Mutating a minibinder against a HigA family antidote protein

The target is a HigA family addiction module antidote protein from Chitinophagaceae, or possibly one domain of it.

Target sequence: MKTANDITPTHIFHPGVVLGEEIEYRKLTRRSVAKDMGISATVLSEIISGRRNITTATAIKIESALGINALFFLNMQVRYEYYKAKEQMKKTAA

Starting binder sequence: SRIERRKRRILRVIKEFLKELDLPGGEFGEIALRQVRRFIESSPKEIPPEEVAAYFKELIELFFDQQPPEETEDLRDRFEESFPEFLRELEEQ

Predicted complex (target, then binder):
Amino acid sequence: MKTANDITPTHIFHPGVVLGEEIEYRKLTRRSVAKDMGISATVLSEIISGRRNITTATAIKIESALGINALFFLNMQVRYEYYKAKEQMKKTAA
Amino acid sequence: SRIERRKRRILRVIKEFLKELDLPGGEFGEIALRQVRRFIESSPKEIPPEEVAAYFKELIELFFDQQPPEETEDLRDRFEESFPEFLRELEEQ
Repeated sequence: MKTANDITPTHIFHPGVVLGEEIEYRKLTRRSVAKDMGISATVLSEIISGRRNITTATAIKIESALGINALFFLNMQVRYEYYKAKEQMKKTAA
Repeated sequence: SRIERRKRRILRVIKEFLKELDLPGGEFGEIALRQVRRFIESSPKEIPPEEVAAYFKELIELFFDQQPPEETEDLRDRFEESFPEFLRELEEQ
């Protein structure tokens, strides 16, 4: 019988995709959310596409604008960076 | 199609498990369901039950990491106790 401890996490959550889907679900525009966050719409679009990392300051701005705990996005960002780096090292280890 | 029907059955299993867990803290259960749906629907192939379970476990761990440990102790125990049956239900789809 397999338990939760026997399941190795292998999925990489893309925090920008999660953010973008949440904005869309709430029927908000990226422009309005960026305004509430105090950042440009371009910067927000870069975050959603994954071209820009979510920093601590950005995560707090997301919480202020959307009410989602900042640690949720920070932990996703850290996990994303960790597993992406491990994936890259596997490709170069041969 | 057969694959699409299986995906819907898997999502039903996940939805019921989220109800059973009854996660506190606003909209996390709904966010988790949306993310699992996207994961499952984005794949053109059947996803092994263990991969679905691993994805779900990562989401639940993210929720647990938001809370003080003493506030999630009972929920963690229920999650771990219920997880084998959840995995079996996924495997049956």

All structures and changes in binding described here are computational predictions, not measurements.

Round 1. With E80S, the binder is predicted to hold the target about as firmly as the starting design does. E80, in the binder's helix 4, only grazes target N5, and the shorter serine makes no lasting contact, so little seems to depend on this side chain. The starting design remains the running best.

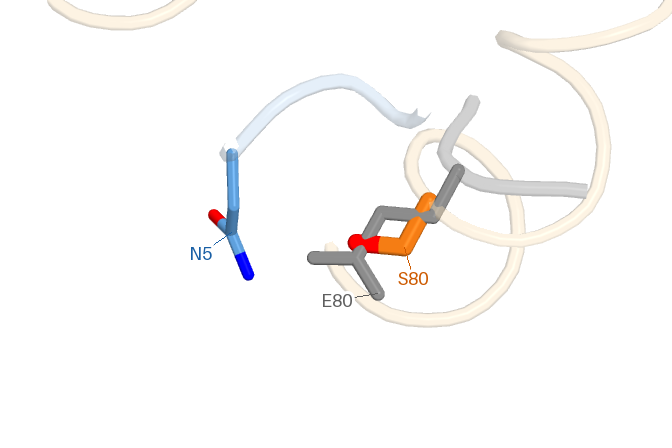
E80S beside target N5, with the old side chain in gray, the new one in orange and target residues in blue. Here and below, any dashes link polar atoms that lie close in one sampled model; the text follows the consensus of the predictions, so the two can differ.

Round 2. Under Y55R, the predicted affinity moves upward. In helix 3, the tyrosine lies against target H11 and F13, whereas arginine keeps only F13, an aromatic ring that can suit its long, flat-tipped side chain. Binder K57 gains a hydrogen bond to the backbone of target I7, and the salt bridge to target R79 passes from binder E58 to E61. The benefit may come partly from this resettling of the helix. Y55R is carried forward.

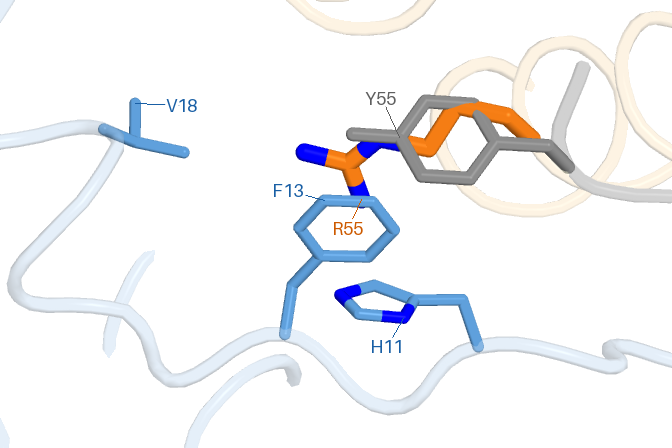
Y55R with target H11, F13 and V18.

Round 3. With E51D/Q66A, the model suggests that the binder may well bind more avidly. At one end of helix 3, D51 hydrogen-bonds to target T10, which the glutamate only brushed. At the other, Q66 rested against target N69, while A66 bonds to that residue through its backbone and touches target L71 and F72. Shorter side chains may let the helix sit closer, though neither mutation is tested alone. Both join the running best.

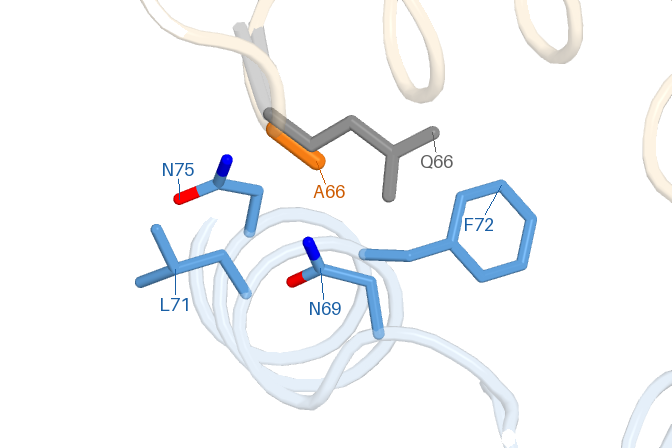
Q66A with target N69, L71, F72 and N75.

Round 4. With Q35S, the binder is predicted to grip the target more firmly. In helix 2, the glutamine leans on target V18, whereas serine hydrogen-bonds to target E21. Nearby, binder R38 settles against E21 and gains a salt bridge to target E24. A small hydroxyl side chain plausibly satisfies the carboxylate while leaving room for the arginine. Q35S is kept.

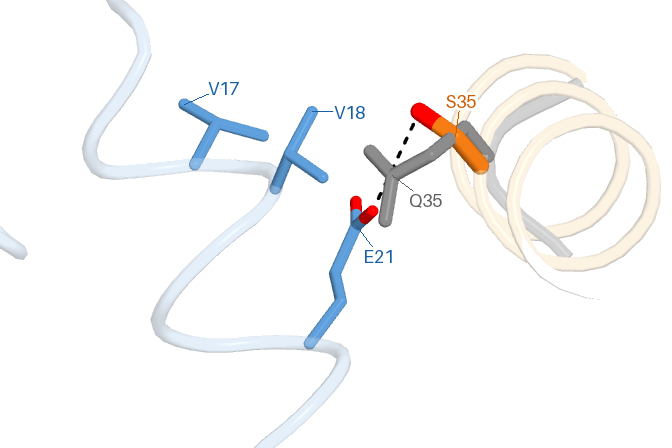
Q35S with target V17, V18 and E21.

Round 5. Under R38I/R55N, the computed affinity drops sharply. I38 touches target F13, V17 and E21 but cannot replace the arginine's salt bridge to target E24. N55 loses target F13, and the hydrogen bonds from binder S35 and D51 also disappear. Added hydrophobic contact apparently does not make up for these losses, although the cost cannot be divided between the mutations. Both arginines stay.

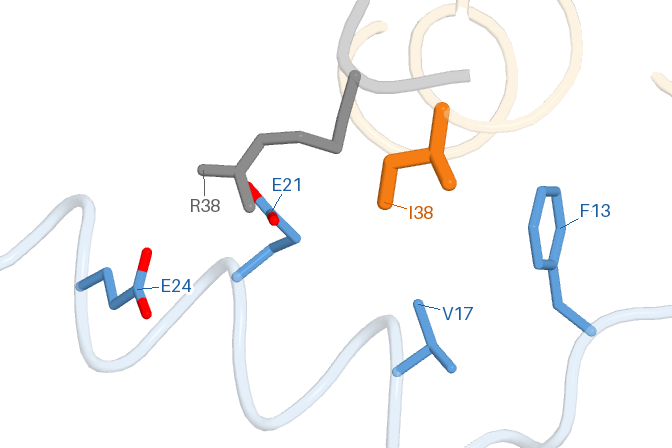
R38I with target F13, V17, E21 and E24.

Round 6. With F28L/E58F, the binder is expected to bind far less avidly. L28 in helix 2 meets target F72, as the phenylalanine did. F58 in helix 3 spreads over target F13, M76 and R79 but gives up the glutamate's salt bridge to R79. Binder F39 loses target F13, and binder A66 loses target F72, so the new ring may disturb the surrounding fit. The pair is discarded.

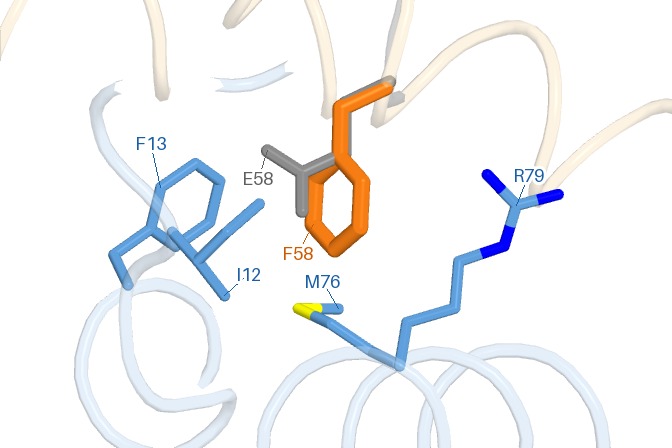
E58F with target I12, F13, M76 and R79.

Round 7. With I31L/E58L, the modelled hold on the target is much weaker. Position 31 in helix 2 shifts from target E22 and I68 to V18 and F72. L58 still touches target R79 but cannot pair with its charge, and binder D51 loses its hydrogen bond to target T10. This again hints that a hydrophobic residue is a poor fit at 58, though I31L may contribute. Neither is kept.

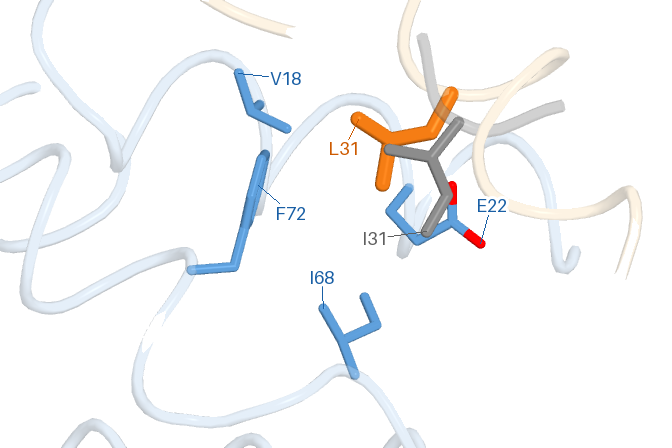
I31L with target V18, E22, I68 and F72.

Round 8. Under K57D/E58N/F83M, the predicted affinity falls steeply. The model cannot place this binder on the target with confidence, so the new contacts are unknown. In the running best, K57 touches target A4 and bonds to the backbone of target I7, E58 pairs with target R79, and F83 in helix 4 covers target T3, A4 and I7. Disturbing the hold on the target's N-terminal segment is one possible cause. The mutations are dropped.

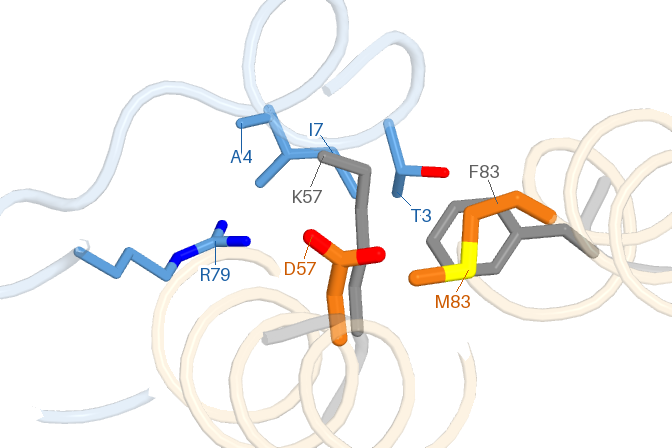
F83M and K57D with target T3, A4, I7 and R79.

Round 9. With F28E/L62A, the binder may well bind more avidly, according to the model. E28 preserves the phenylalanine's contact with target F72 and adds a hydrogen bond to the backbone of target N69. A62 also keeps F72 but gives up the leucine's reach to target N75 and M76. Binder I31 now meets F72, and binder E61 takes over the bridge to target R79 from E58. Less bulk around F72 may allow a better fit. Both mutations are carried forward.

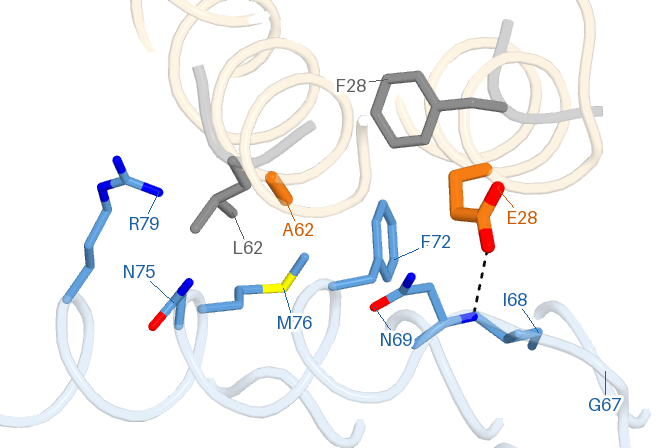
L62A and F28E with target G67, I68, N69, F72, N75, M76 and R79.

Round 10. With A53M, the binder is predicted to hold the target about as firmly as before. The alanine in helix 3 only skims target I7, and methionine finds no stable partner. Elsewhere, hydrogen bonds to target N69 are lost while contacts with target H11 and K2 appear, changes that may offset one another. The running best keeps A53.

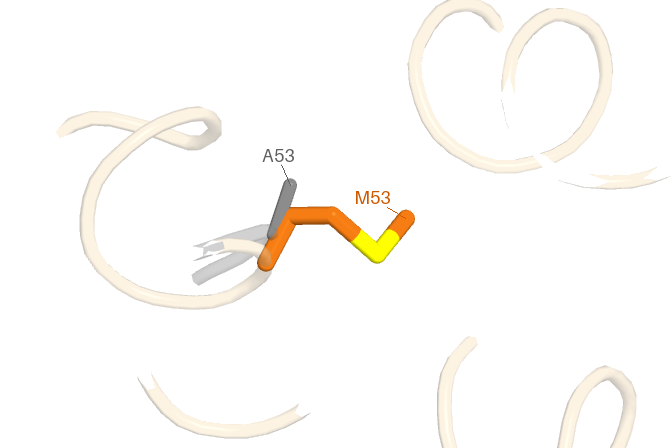
A53M, with no target residue near enough to be drawn.

Round 11. Under E28Q, the computed affinity moves downward. The glutamine loses both the hydrogen bond to the backbone of target N69 and the contact with target F72, and a restored salt bridge between binder E58 and target R79 does not compensate. Since the two side chains are nearly the same size, this single mutation suggests that the carboxylate matters, probably as a stronger acceptor for a backbone NH. E28 stays.

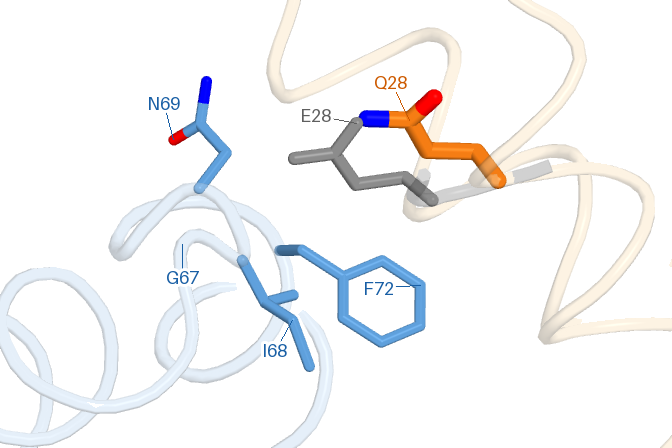
E28Q with target G67, I68, N69 and F72.

Round 12. With R55Q/A62E, the binder is expected to bind much less avidly. Q55 keeps target F13 and adds a hydrogen bond to the backbone of target H11. E62 extends beyond target F72 to N75, M76 and R79, bonding to the M76 backbone and forming a salt bridge with R79. These richer contacts do not explain the outcome, though confining a carboxylate in the interface or losing R55 could be costly. The running best is unchanged.

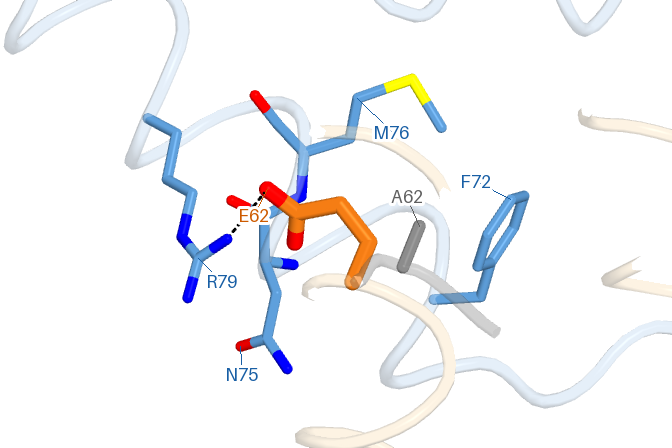
A62E with target F72, N75, M76 and R79.

Round 13. With E27D/E28D, the predicted grip is far weaker. In helix 2, E27 forms a salt bridge with target R26 while lying near the like-charged target E22, and D27 engages neither. D28 only grazes target I68 and N69, losing the backbone hydrogen bond and target F72. Both charges are preserved, so shorter reach is a likely cause, although the mutations are not separated. Both glutamates remain.

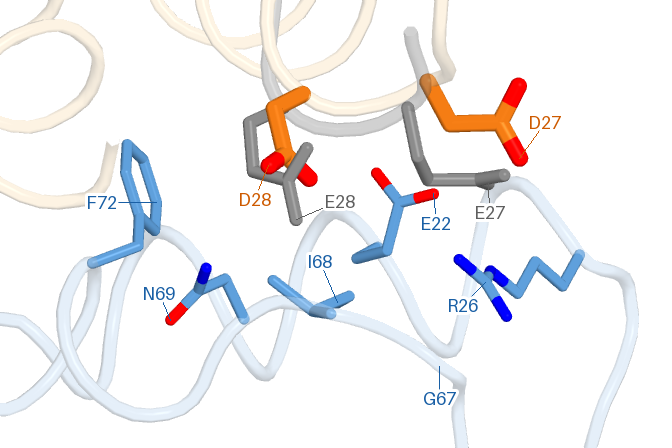
E28D and E27D with target E22, R26, G67, I68, N69 and F72.

Round 14. Under E80N/R88M, the modelled affinity stays about level. N80 brushes target A4, much as the glutamate brushed A4 and N5, and M88 loses the arginine's faint contact with target M1. These helix 4 positions appear peripheral, in keeping with round 1. The pair is not adopted.

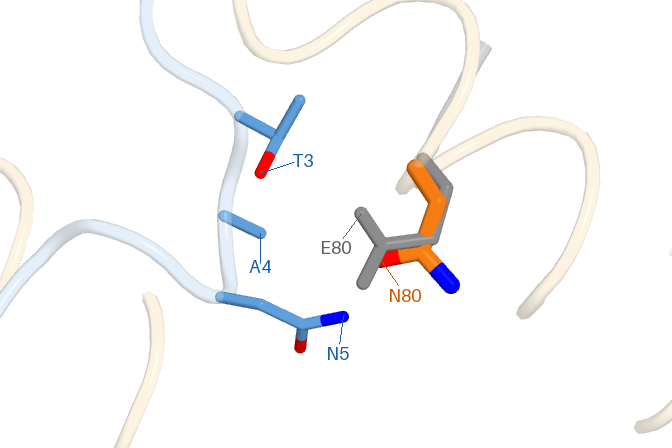
E80N with target T3, A4 and N5.

Round 15. With F39E/A66N, the model indicates that the binder may well bind far less avidly. F39 in helix 2 rests against target F13, whereas the glutamate makes no sustained contact. N66 touches target N69 and L71 but loses the alanine's backbone hydrogen bond to N69 and its contact with target F72. Either removing an aromatic partner or crowding the end of helix 3 could account for this. Neither mutation is retained.

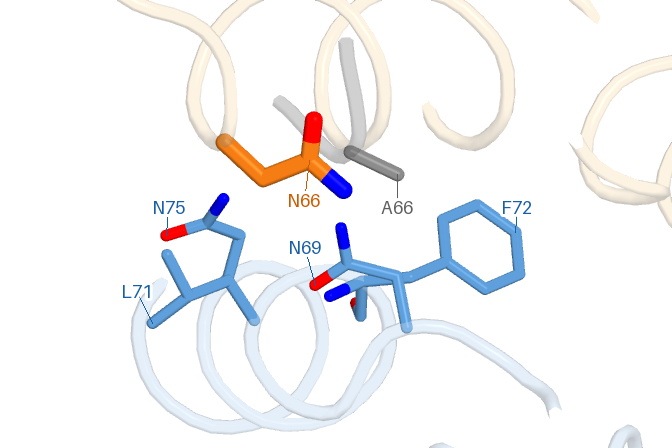
A66N with target N69, L71, F72 and N75.

Round 16. With E27I/E61Y/R88E, the binder is predicted to hold the target more firmly. I27 gives up the salt bridge to target R26 but escapes the repulsion from target E22, lightly touching R26 and target L66, G67 and I68. Y61 in helix 3 replaces a salt bridge to target R79 with a ring against that arginine, possibly a cation–π contact. E88 has no persistent partner, and binder K57 gains a hydrogen bond to the backbone of target A4. No mutation can be credited individually, and all are carried forward.

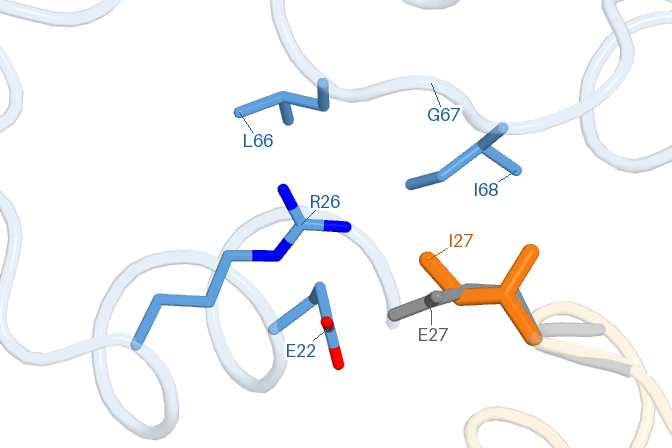
E27I with target E22, R26, L66, G67 and I68.

Round 17. Under F63Y, the predicted affinity is essentially unchanged. Both rings, in helix 3, only just reach target F72, and the added hydroxyl finds no partner on the target. The running best keeps F63.

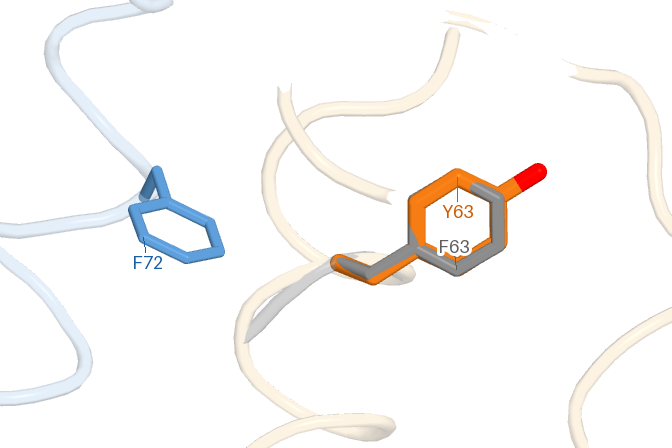
F63Y with target F72.

Round 18. With E28M/R38Q, the binder is expected to bind far less avidly. M28 lies against target I68, N69 and F72 but lacks the glutamate's hydrogen bond to the N69 backbone. Q38 still touches target E21 but loses the salt bridge to target E24, and binder F39 slips off target F13. Together with rounds 5 and 11, this suggests that contact alone does not replace these polar interactions. The pair is discarded.

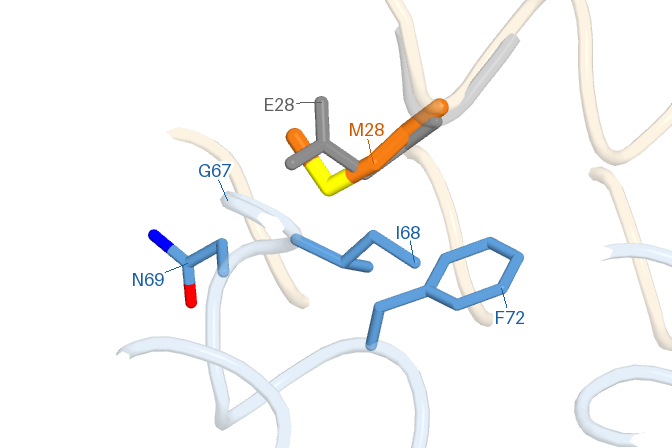
E28M with target G67, I68, N69 and F72.

The best design overall comes from round 16 and carries E27I/F28E/Q35S/E51D/Y55R/E61Y/L62A/Q66A/R88E. It is predicted to bind far more strongly than the starting design, with a confidently modelled interface.

Final binder sequence: SRIERRKRRILRVIKEFLKELDLPGGIEGEIALRSVRRFIESSPKEIPPEDVAARFKELIYAFFDAQPPEETEDLRDRFEESFPEFLEELEEQ

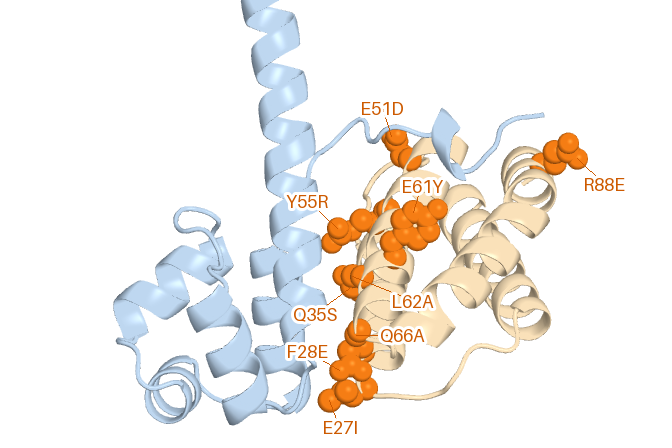
The final complex, with the target in pale blue, the binder in pale orange and side chains that differ from the start as orange spheres.

Against this target, the predictions favor a helix 2 that meets the acidic E21, E22 and E24 with serine at binder position 35 and arginines at 34 and 38. Around target N69 and F72, they favor glutamate at 28 to reach the backbone, isoleucine at 31, and small residues at 62 and 66. Target F13 is served by binder F39 and R55, target T10 by binder D51, and target R79 by binder Y61 and D65. Binder K57, F83, P84 and L87 hold the target's N-terminal segment. The preferences at 28, 35 and 55 have support from single mutations, while the others rest on combined mutations or modelled contacts.

The predictions disfavor neutralizing or shortening binder E28, replacing R38, R55 or F39, and enlarging A62 or A66, although most of these changes are tested only in combination. Every variant that replaces binder E58 also fares poorly, even though its salt bridge is absent from the final design. Substitutions at 53, 63 and 80 make little predicted difference. Above all, the predictions favor side chains of suitable length and polarity over those that simply touch more of the target.